Nanobody substitutions against a FAS1 domain

The surface covered by the binder spans short helices, strands and loops on a bacterial FAS1 domain-containing protein, and mixes hydrophobic side chains with polar and acidic ones. The binder is a 122-residue nanobody (VHH). Every structure and outcome here comes from computation, and nothing is measured.

Target sequence: MRKLLAPLAIVGLLVSCGGDDSDVTPSTEAASTEETTTEAPAEEATDIVAIASGNEDFSTLVAAVAAAGLVETLQGEGPFTVFAPTNEAFAALPAGLVDKLLLPENKDLLVKILTYHVVSGTVLAADVTAGDVPTVEGQNITITTDMGVKVNGATVTATDIIASNGVIHVIDAVILPPDVDPSAL

Starting nanobody: QVQLVESGGGSAQPGGSLRLSCAVSGSTSRPNFLGWFRQAPGKQRELVARINTDFGLANYADSVKGRFTISRDNGWNTVYLQSNSLKPEDSAVYYCNVQFQERGRFSTEGYWGQGTQVTVSS

Modelled complex:
């Protein structure tokens, strides 16, 4: 019936024939290496961090995630929904603030700010509703939908960037927890 | 079926301490949040503290910061609230809560214990 044919193709090849003399030993080939097959693992990173790292518009975000020590956590099982500010969004912060947040002594504050951009679970644009939503940081963000989708007033400019462990939505401003005062840095 | 049982409530003097415990059973998956809420008579239930389980981050209401500490065992079976420097304003029924992110939505599904009374003398 239908499926029986598929397996054939796989196997046929393994019949490498080198038998005669064993000769060649090497490794052979292992060859077969390969078949082996070293490919870049098929699961090459398609997680949230990998996707953000492959896009120059998120280079500041990626540097911040690395400085906060969150790379491995954001590569975890999730699922996560991340509201990702662009480099332009970071550039709109007061001058020097990003540089200060990247200093090791501000790591806890950086973690707090970055985890305020993360929501547990997968939420696609079609499922977004207005309301308050708890973030990983623990305080709520406010979603509004009456003048386009906004998160604490930041506009969502692109949605549904699918990753293996979640979803990225792009925002045009950095959102700050309500108890963080950027002027106090 | 997820069940939550609080213990450790009771009476305290101002400045005293109580340690609340919550036993969590019946869950086959990890909650996204573990937390404590409280409700004083005539008031709405308010968040006291909660932990996000993916990141291990705790968040506290302003009224308890520096005085209360939320913690858990190595898993999600027990949640604690160490309540130090108690004030009469802390008198309330304290509820343990766990929350699961609903699939495909921002909302969470929450489960509550029956509550344990904390009374701080005035």
């Amino acid at each position: 019936m239908r499926k029986l044919l598929a397996p054939l193709a796989i196997v046929g090849l393994l019949v490498s024939c080198g038998g005669d003399d064993s000769d060649v030993t090497p490794s052979t080939e292992a060859a077969s290496t390969e078949e082996t097959t070293t490919e870049a693992p098929a699961e090459e990173a398609t997680d949230i961090v990998a996707i953000a790292s492959g896009n120059e518009d998120f280079s500041t975000l990626v540097a911040a995630v690395a400085a906060a020590g969150l790379v491995e956590t954001l590569q975890g099982e999730g699922p996560f929904t991340v509201f990702a500010p662009t480099n332009e969004a970071f550039a709109a912060l007061p001058a020097g603030l990003v540089d200060k947040l990247l200093l090791p002594e501000n790591k806890d504050l950086l973690v707090k700010i970055l985890t305020y951009h993360v929501v547990s679970g997968t939420v696609l644009a079609a499922d977004v509703t207005a309301g308050d939503v708890p973030t990983v940081e623990g305080q709520n963000i406010t979603i509004t939908t009456d003048m386009g989708v906004k998160v604490n007033g930041a506009t969502v400019t692109a949605t549904d960037i699918i990753a293996s462990n979640g979803v990225i939505h792009v925002i045009d401003a950095v959102i700050l927890p309500p108890d963080v005062d950027p002027s106090a840095l | 079926q997820v069940q939550l049982v609080e213990s450790g409530g009771g009476s305290a003097q101002p400045g005293g301490s109580l340690r609340l415990s919550c036993a969590v059973s019946g869950s086959t998956s990890r909650p996204n949040f573990l937390g404590w809420f409280r409700q004083a008579p005539g008031k709405q239930r308010e968040l006291v503290a909660r932990i996000n389980t993916d990141f291990g981050l705790a968040n506290y209401a302003d009224s308890v910061k520096g005085r209360f500490t939320i913690s858990r065992d190595n898993g999600w079976n027990t949640v604690y609230l160490q309540s130090n420097s108690l004030k009469p304003e802390d008198s309330a029924v304290y509820y343990c809560n766990v929350q699961f992110q609903e699939r495909g939505r921002f909302s969470t599904e929450g489960y509550w214990g029956q509550g344990t009374q904390v009374t701080v003398s005035s």

Numbering runs sequentially along each chain rather than following an antibody scheme. Each step makes substitutions in the best nanobody so far, called the reference, and is compared with it.

Step 1. D54→P replaces an acidic CDR2 residue with proline. The starting design has no reliable placement on the target, so D54 has no known partners. Relative to the reference, the substitution weakens the predicted association. The variant cannot be placed either, which leaves no contacts to explain the result, and D54 stays.

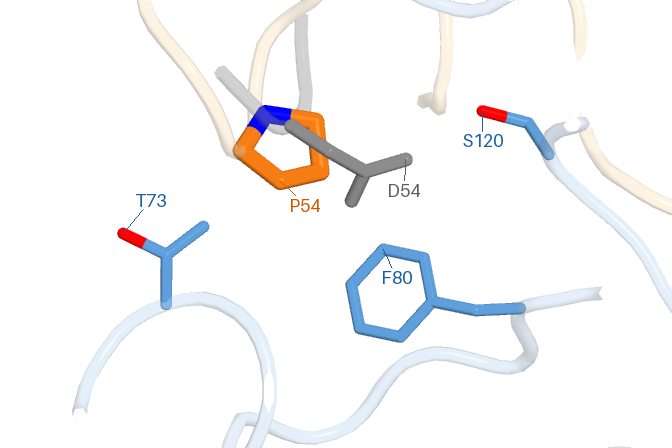
D54→P with target T73, F80 and S120, the old side chain in gray, the new one in orange and target residues in blue. Here and below, any dashes link polar atoms that lie close in one sampled model; a bond that most other predictions lack is treated as absent in the text.

Step 2. N59→I exchanges a CDR2 amide, whose partners are also unknown, for a branched hydrocarbon. In this model, the binder appears worse at binding the target. Its position remains uncertain. Isoleucine gives up side-chain hydrogen bonding, but no structure ties that to the outcome. N59 is kept.

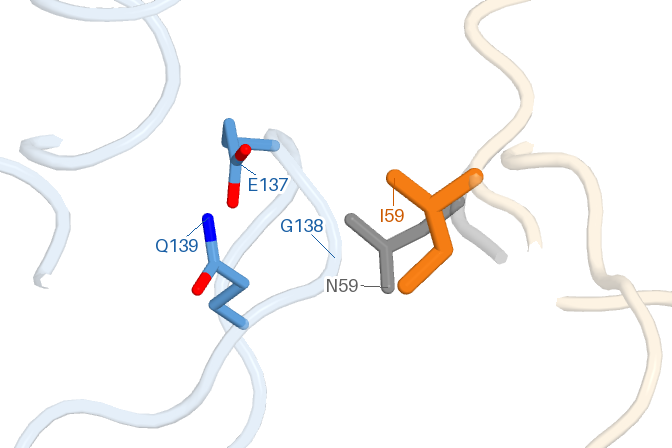
N59→I with target E137, G138 and Q139.

Step 3. L57→V/G104→P shortens a CDR2 side chain and puts proline in CDR3, at positions with no assignable contacts. When introduced into this binder, the pair improves predicted binding. A credible complex emerges, with V57 against target E137 and P104 grazing target D127. Valine may fit more easily and proline may stiffen the loop, though their contributions cannot be separated. Both enter the reference.

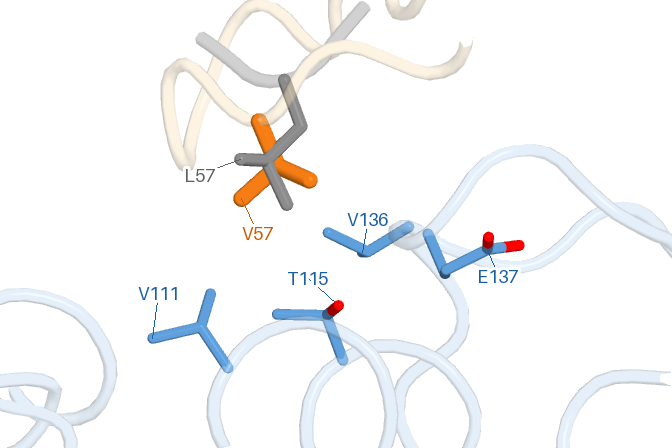
L57→V with target V111, T115, V136 and E137.

Step 4. N32→D/R103→P alters CDR1, where N32 rests on target S120, and CDR3, where R103 lies against target T122. When the pair is introduced into the reference, modelled binding improves. D32 and P103 keep those same partners, so the contacts do not explain the gain. Consecutive prolines might hold CDR3 in a suitable shape, and both substitutions make the binder more negative, but neither is tested alone. Both are carried forward.

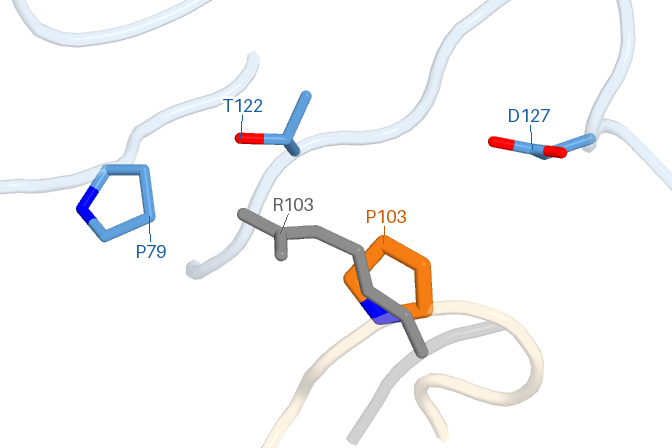
R103→P with target P79, T122 and D127.

Step 5. D54→N/S107→G neutralizes a CDR2 residue lying against target F80 and removes a CDR3 side chain with no lasting target contact. Relative to the reference, the pair greatly weakens the predicted association, and the binder no longer docks reliably. The aspartate may help shape CDR2, or glycine may loosen CDR3. Either could be responsible, and neither substitution is kept.

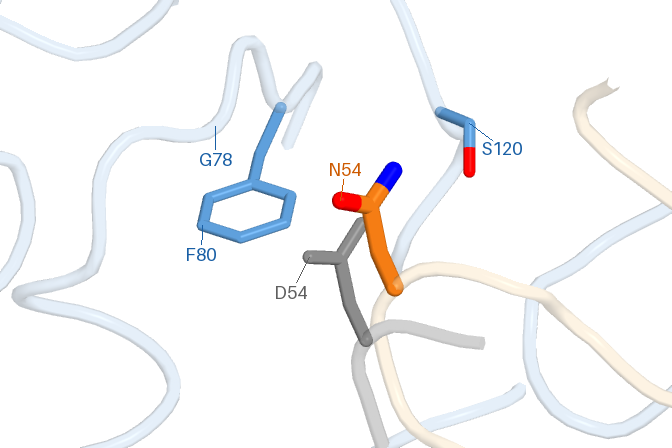
D54→N with target G78, F80 and S120.

Step 6. R30→Q/A58→L changes a CDR1 arginine with no persistent target partner and a CDR2 alanine that just reaches target E137. In this model, the pair leaves the binder worse at binding. Q30 has no stable partner either, and L58 still only brushes E137. The binder shifts, so that V57 gains contact with target V136 while N59 loses its hydrogen bond to E137. That lost bond is a plausible cost, although which substitution causes it is unclear. The reference stands.

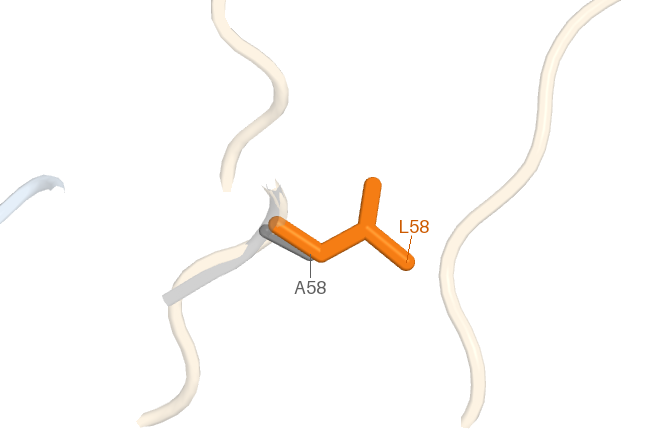
A58→L, with no target residue near enough to be drawn.

Step 7. F55→G removes a CDR2 ring that sits among target L70, T73, L74, F80, T115, V118 and V136. When introduced into this binder, it severely impairs predicted binding, and no dependable complex forms. Those target residues make a largely hydrophobic pocket, which glycine would leave empty. F55 probably acts as an anchor and is retained.

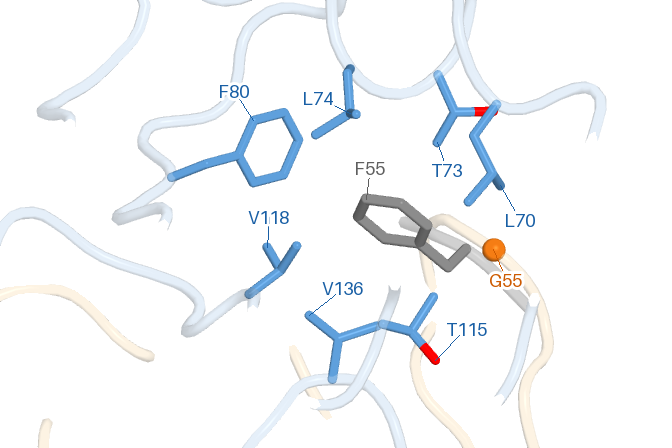
F55→G laid onto the reference's pose, with target L70, T73, L74, F80, T115, V118 and V136.

Step 8. V57→F enlarges the CDR2 residue that leans on target E137. When it is introduced into the reference, computed binding is much weaker and the binder's placement becomes uncertain. A rigid aromatic ring may be too bulky where a compact valine fits, so V57 stays.

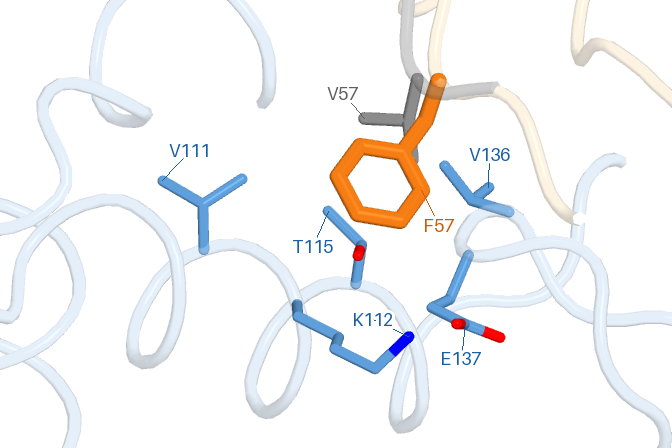
V57→F with target V111, K112, T115, V136 and E137.

Step 9. V57→Q/A58→Y changes two CDR2 neighbors, the first resting on target E137 and the second only skimming it. Relative to the reference, the pair sharply weakens the predicted association, leaving no trustworthy arrangement. Both side chains grow, so crowding is a reasonable guess that also fits steps 6 and 8. The blame cannot be divided, and both are dropped.

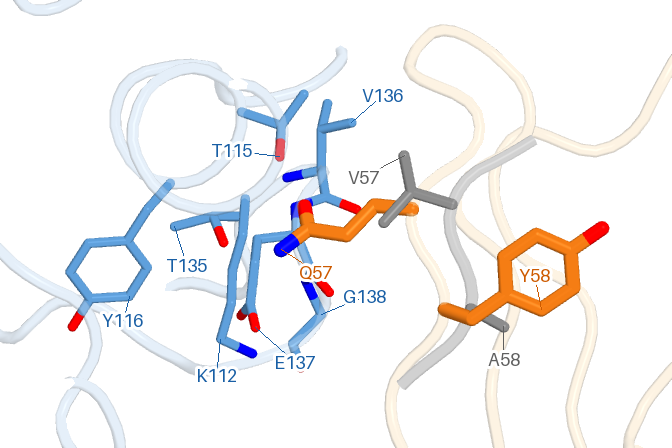
V57→Q/A58→Y laid onto the reference's pose, with target T115, V136, E137 and G138 among the residues drawn.

Step 10. D54→P returns, now in a reference where D54 visibly contacts target F80. In this model, the binder appears far worse at binding and loses its defined position. Proline restricts the backbone and lacks an amide hydrogen, which could distort the turn that presents the binder's F55. Together with steps 1 and 5, this suggests that the loop prefers aspartate, which remains.

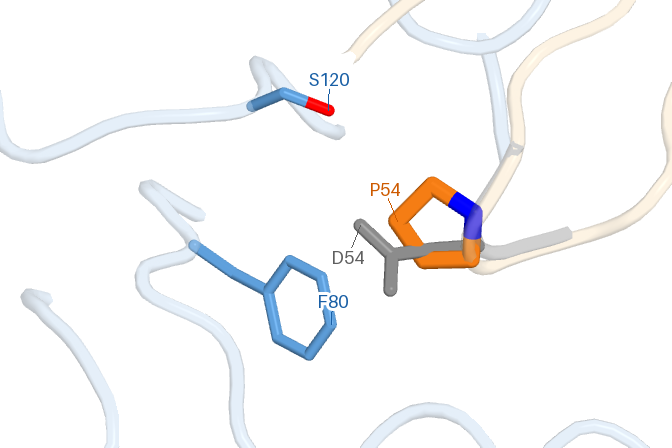
D54→P with target F80 and S120.

Step 11. F33→S replaces a CDR1 ring lying on target P134 with a small polar group. When introduced into this binder, it strongly impairs predicted binding, and the complex is no longer well defined. Aromatic rings stack well on proline, and serine probably cannot supply that nonpolar surface. F33 is kept.

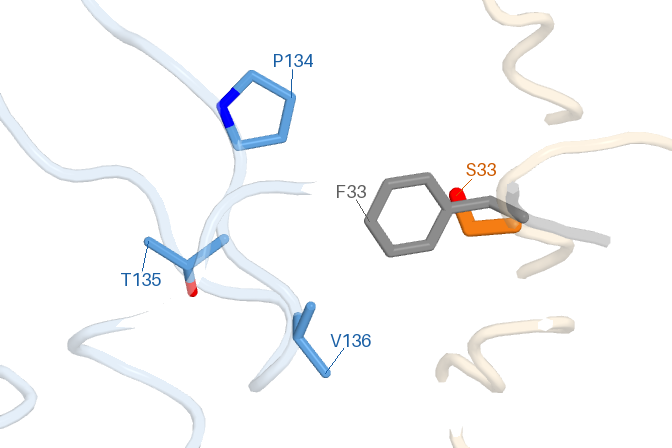
F33→S with target P134, T135 and V136.

Step 12. N52→S/F55→Y acts twice on CDR2. N52 hydrogen-bonds to target S120 and touches target V136, while F55 fills the hydrophobic pocket. When the pair is introduced into the reference, modelled binding is greatly weakened and no convincing placement remains. Serine may be too short to reach S120, and tyrosine may bury a hydroxyl without a partner. The step does not distinguish these explanations, and the reference is unchanged.

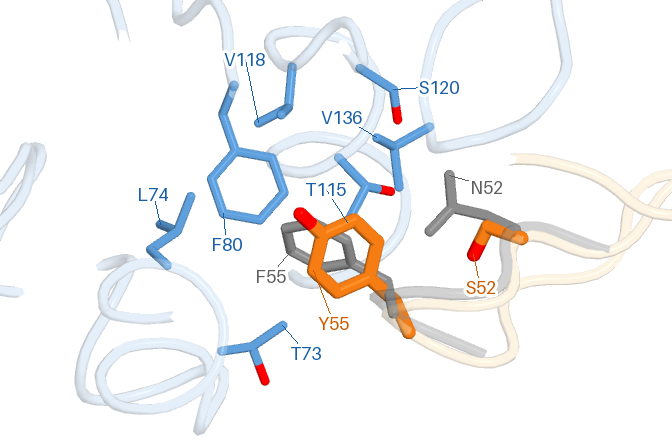
F55→Y/N52→S laid onto the reference's pose, with target T73, L74, F80, T115, V118, S120 and V136.

Step 13. N59→G/P103→L changes a CDR2 residue that hydrogen-bonds to target E137 and contacts target G138, along with a CDR3 proline set against target T122. Relative to the reference, the pair weakens the predicted association by a wide margin, and docking becomes unreliable. Glycine cannot make the side-chain bond, and leucine releases the backbone restraint of proline. Either loss could matter, and neither substitution is adopted.

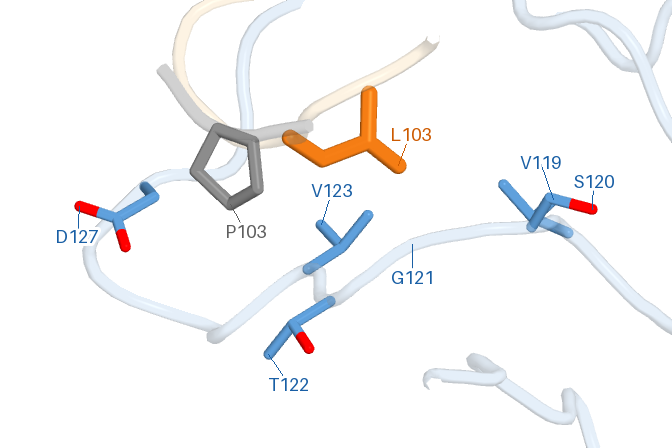
P103→L with target V119, S120, G121, T122, V123 and D127.

Step 14. F33→Y adds a hydroxyl to the CDR1 ring that rests on target P134. In this model, the binder appears much worse at binding. Y33 hydrogen-bonds to the backbone of target T135, the binder moves, and V57 picks up contact with target V136. These added contacts do not account for the decline, though accommodating the hydroxyl may pull the binder from a better fit. With step 11, this points to a preference for a nonpolar ring, and F33 remains.

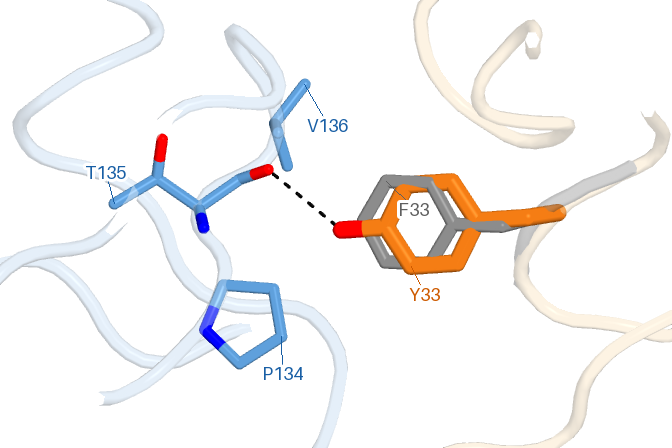
F33→Y with target P134, T135 and V136.

Step 15. V57→F/F106→S changes the CDR2 valine beside target E137 and a CDR3 ring covering target V123 and V133. When introduced into this binder, the pair heavily impairs predicted binding and leaves the binder without a clear site. Serine would give up hydrophobic contact, but V57→F alone has a similar effect in step 8, so little is learned about F106. Both are discarded.

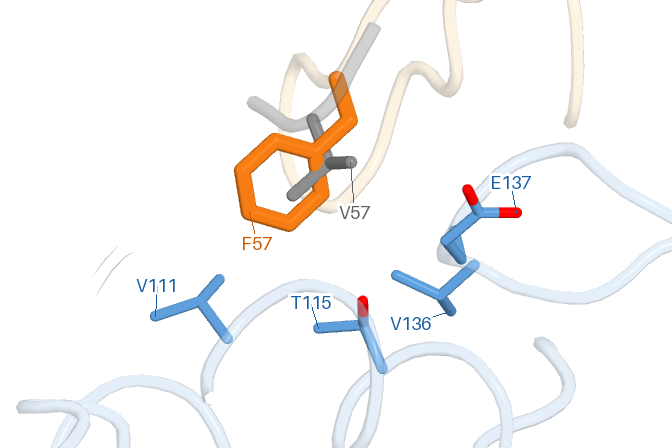
V57→F with target V111, T115, V136 and E137.

Step 16. F55→L puts an aliphatic side chain in place of the CDR2 ring that spans the pocket from target L70 to V136. When it is introduced into the reference, computed binding is far weaker, with no reliable complex. Hydrophobicity alone seems insufficient, and the pocket probably needs the size and flat shape of phenylalanine. F55 stays.

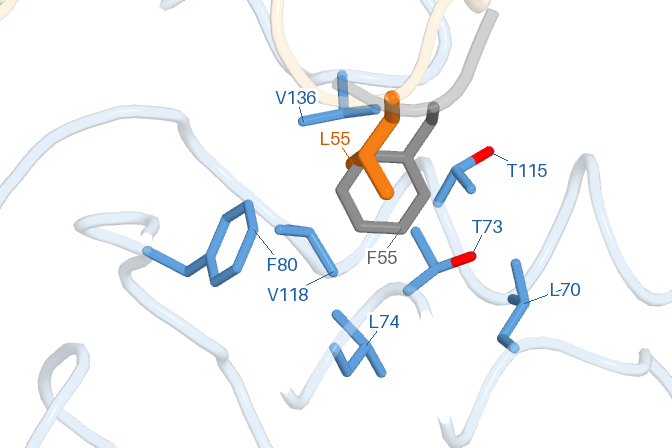
F55→L with target L70, T73, L74, F80, T115, V118 and V136.

Step 17. R105→S shortens and neutralizes a CDR3 residue that has no consistent contact with the target. Relative to the reference, it strengthens the predicted association. S105 has no regular partner either, the binder shifts, and F106 loses contact with target V123. The contacts offer no explanation, so an indirect effect on loop shape is one possibility. S105 joins the reference.

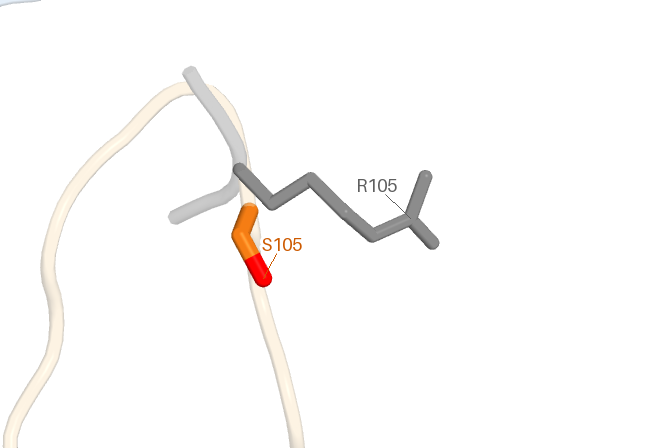
R105→S, with no target residue within drawing distance.

Step 18. D32→N/P104→S restores the CDR1 amide at a position touching target S120 and replaces the CDR3 proline lying on target D127. In this model, the binder appears worse at binding. N32 only grazes S120, and S104 lightly touches target T122, V123 and D127. The binder's N52 loses its hydrogen bond to S120, and P103 leaves target G121 and T122. Binder Q101 and F106 gain contact with target S120 and V119 respectively, but binder D62 comes near the like-charged target D179. A looser fit and charge repulsion could both contribute, with neither substitution isolated. The reference stands.

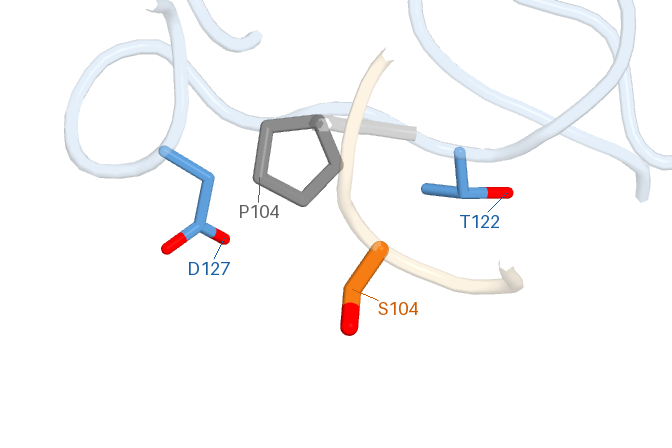
P104→S with target T122 and D127, the old binder laid onto the new pose.

The best design overall comes from step 17 and carries N32→D/L57→V/R103→P/G104→P/R105→S. Its predicted binding is far better than that of the start, although the modelled interface is only moderately certain.

Final nanobody: QVQLVESGGGSAQPGGSLRLSCAVSGSTSRPDFLGWFRQAPGKQRELVARINTDFGVANYADSVKGRFTISRDNGWNTVYLQSNSLKPEDSAVYYCNVQFQEPPSFSTEGYWGQGTQVTVSS

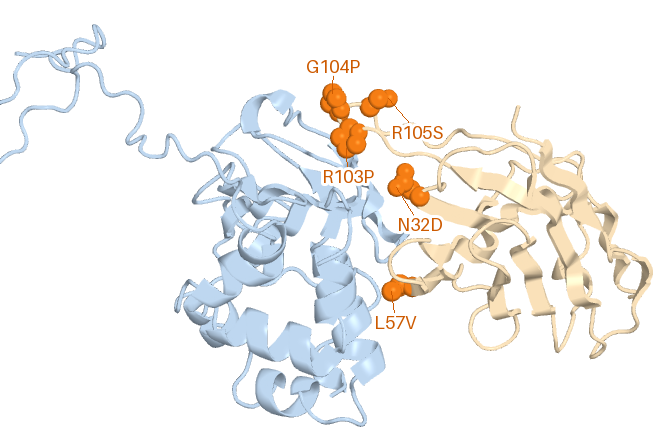
The whole final complex, with the target in pale blue, the binder in pale orange and side chains that differ from the start as orange spheres.

The predictions favor an interface centered on CDR2, with binder F55 in the target pocket formed by L70, T73, L74, F80, T115, V118 and V136. Around it they favor binder D54 against target F80, a compact V57 against target E137, and amides at binder positions 52 and 59 that hydrogen-bond to target S120 and E137. The evidence for N52 comes only from paired substitutions. Binder R50 and Q101 bond to the backbone of target G138 and S120, and framework K65 forms a salt bridge with target D179, though none of these three is varied.

In CDR3, the models favor P103 along target G121 to V123, P104 on target D127 and serine over arginine at 105, with F106 covering target V133 and P134. In CDR1, they favor D32 beside target S120 and phenylalanine at 33, even though that ring is not among the final design's main contacts. D32 and the prolines are supported only in combinations. The predictions argue against shrinking F55, putting proline at 54, adding bulk at 57 and possibly 58, or placing a hydroxyl-bearing side chain at 33, even one that makes a new hydrogen bond.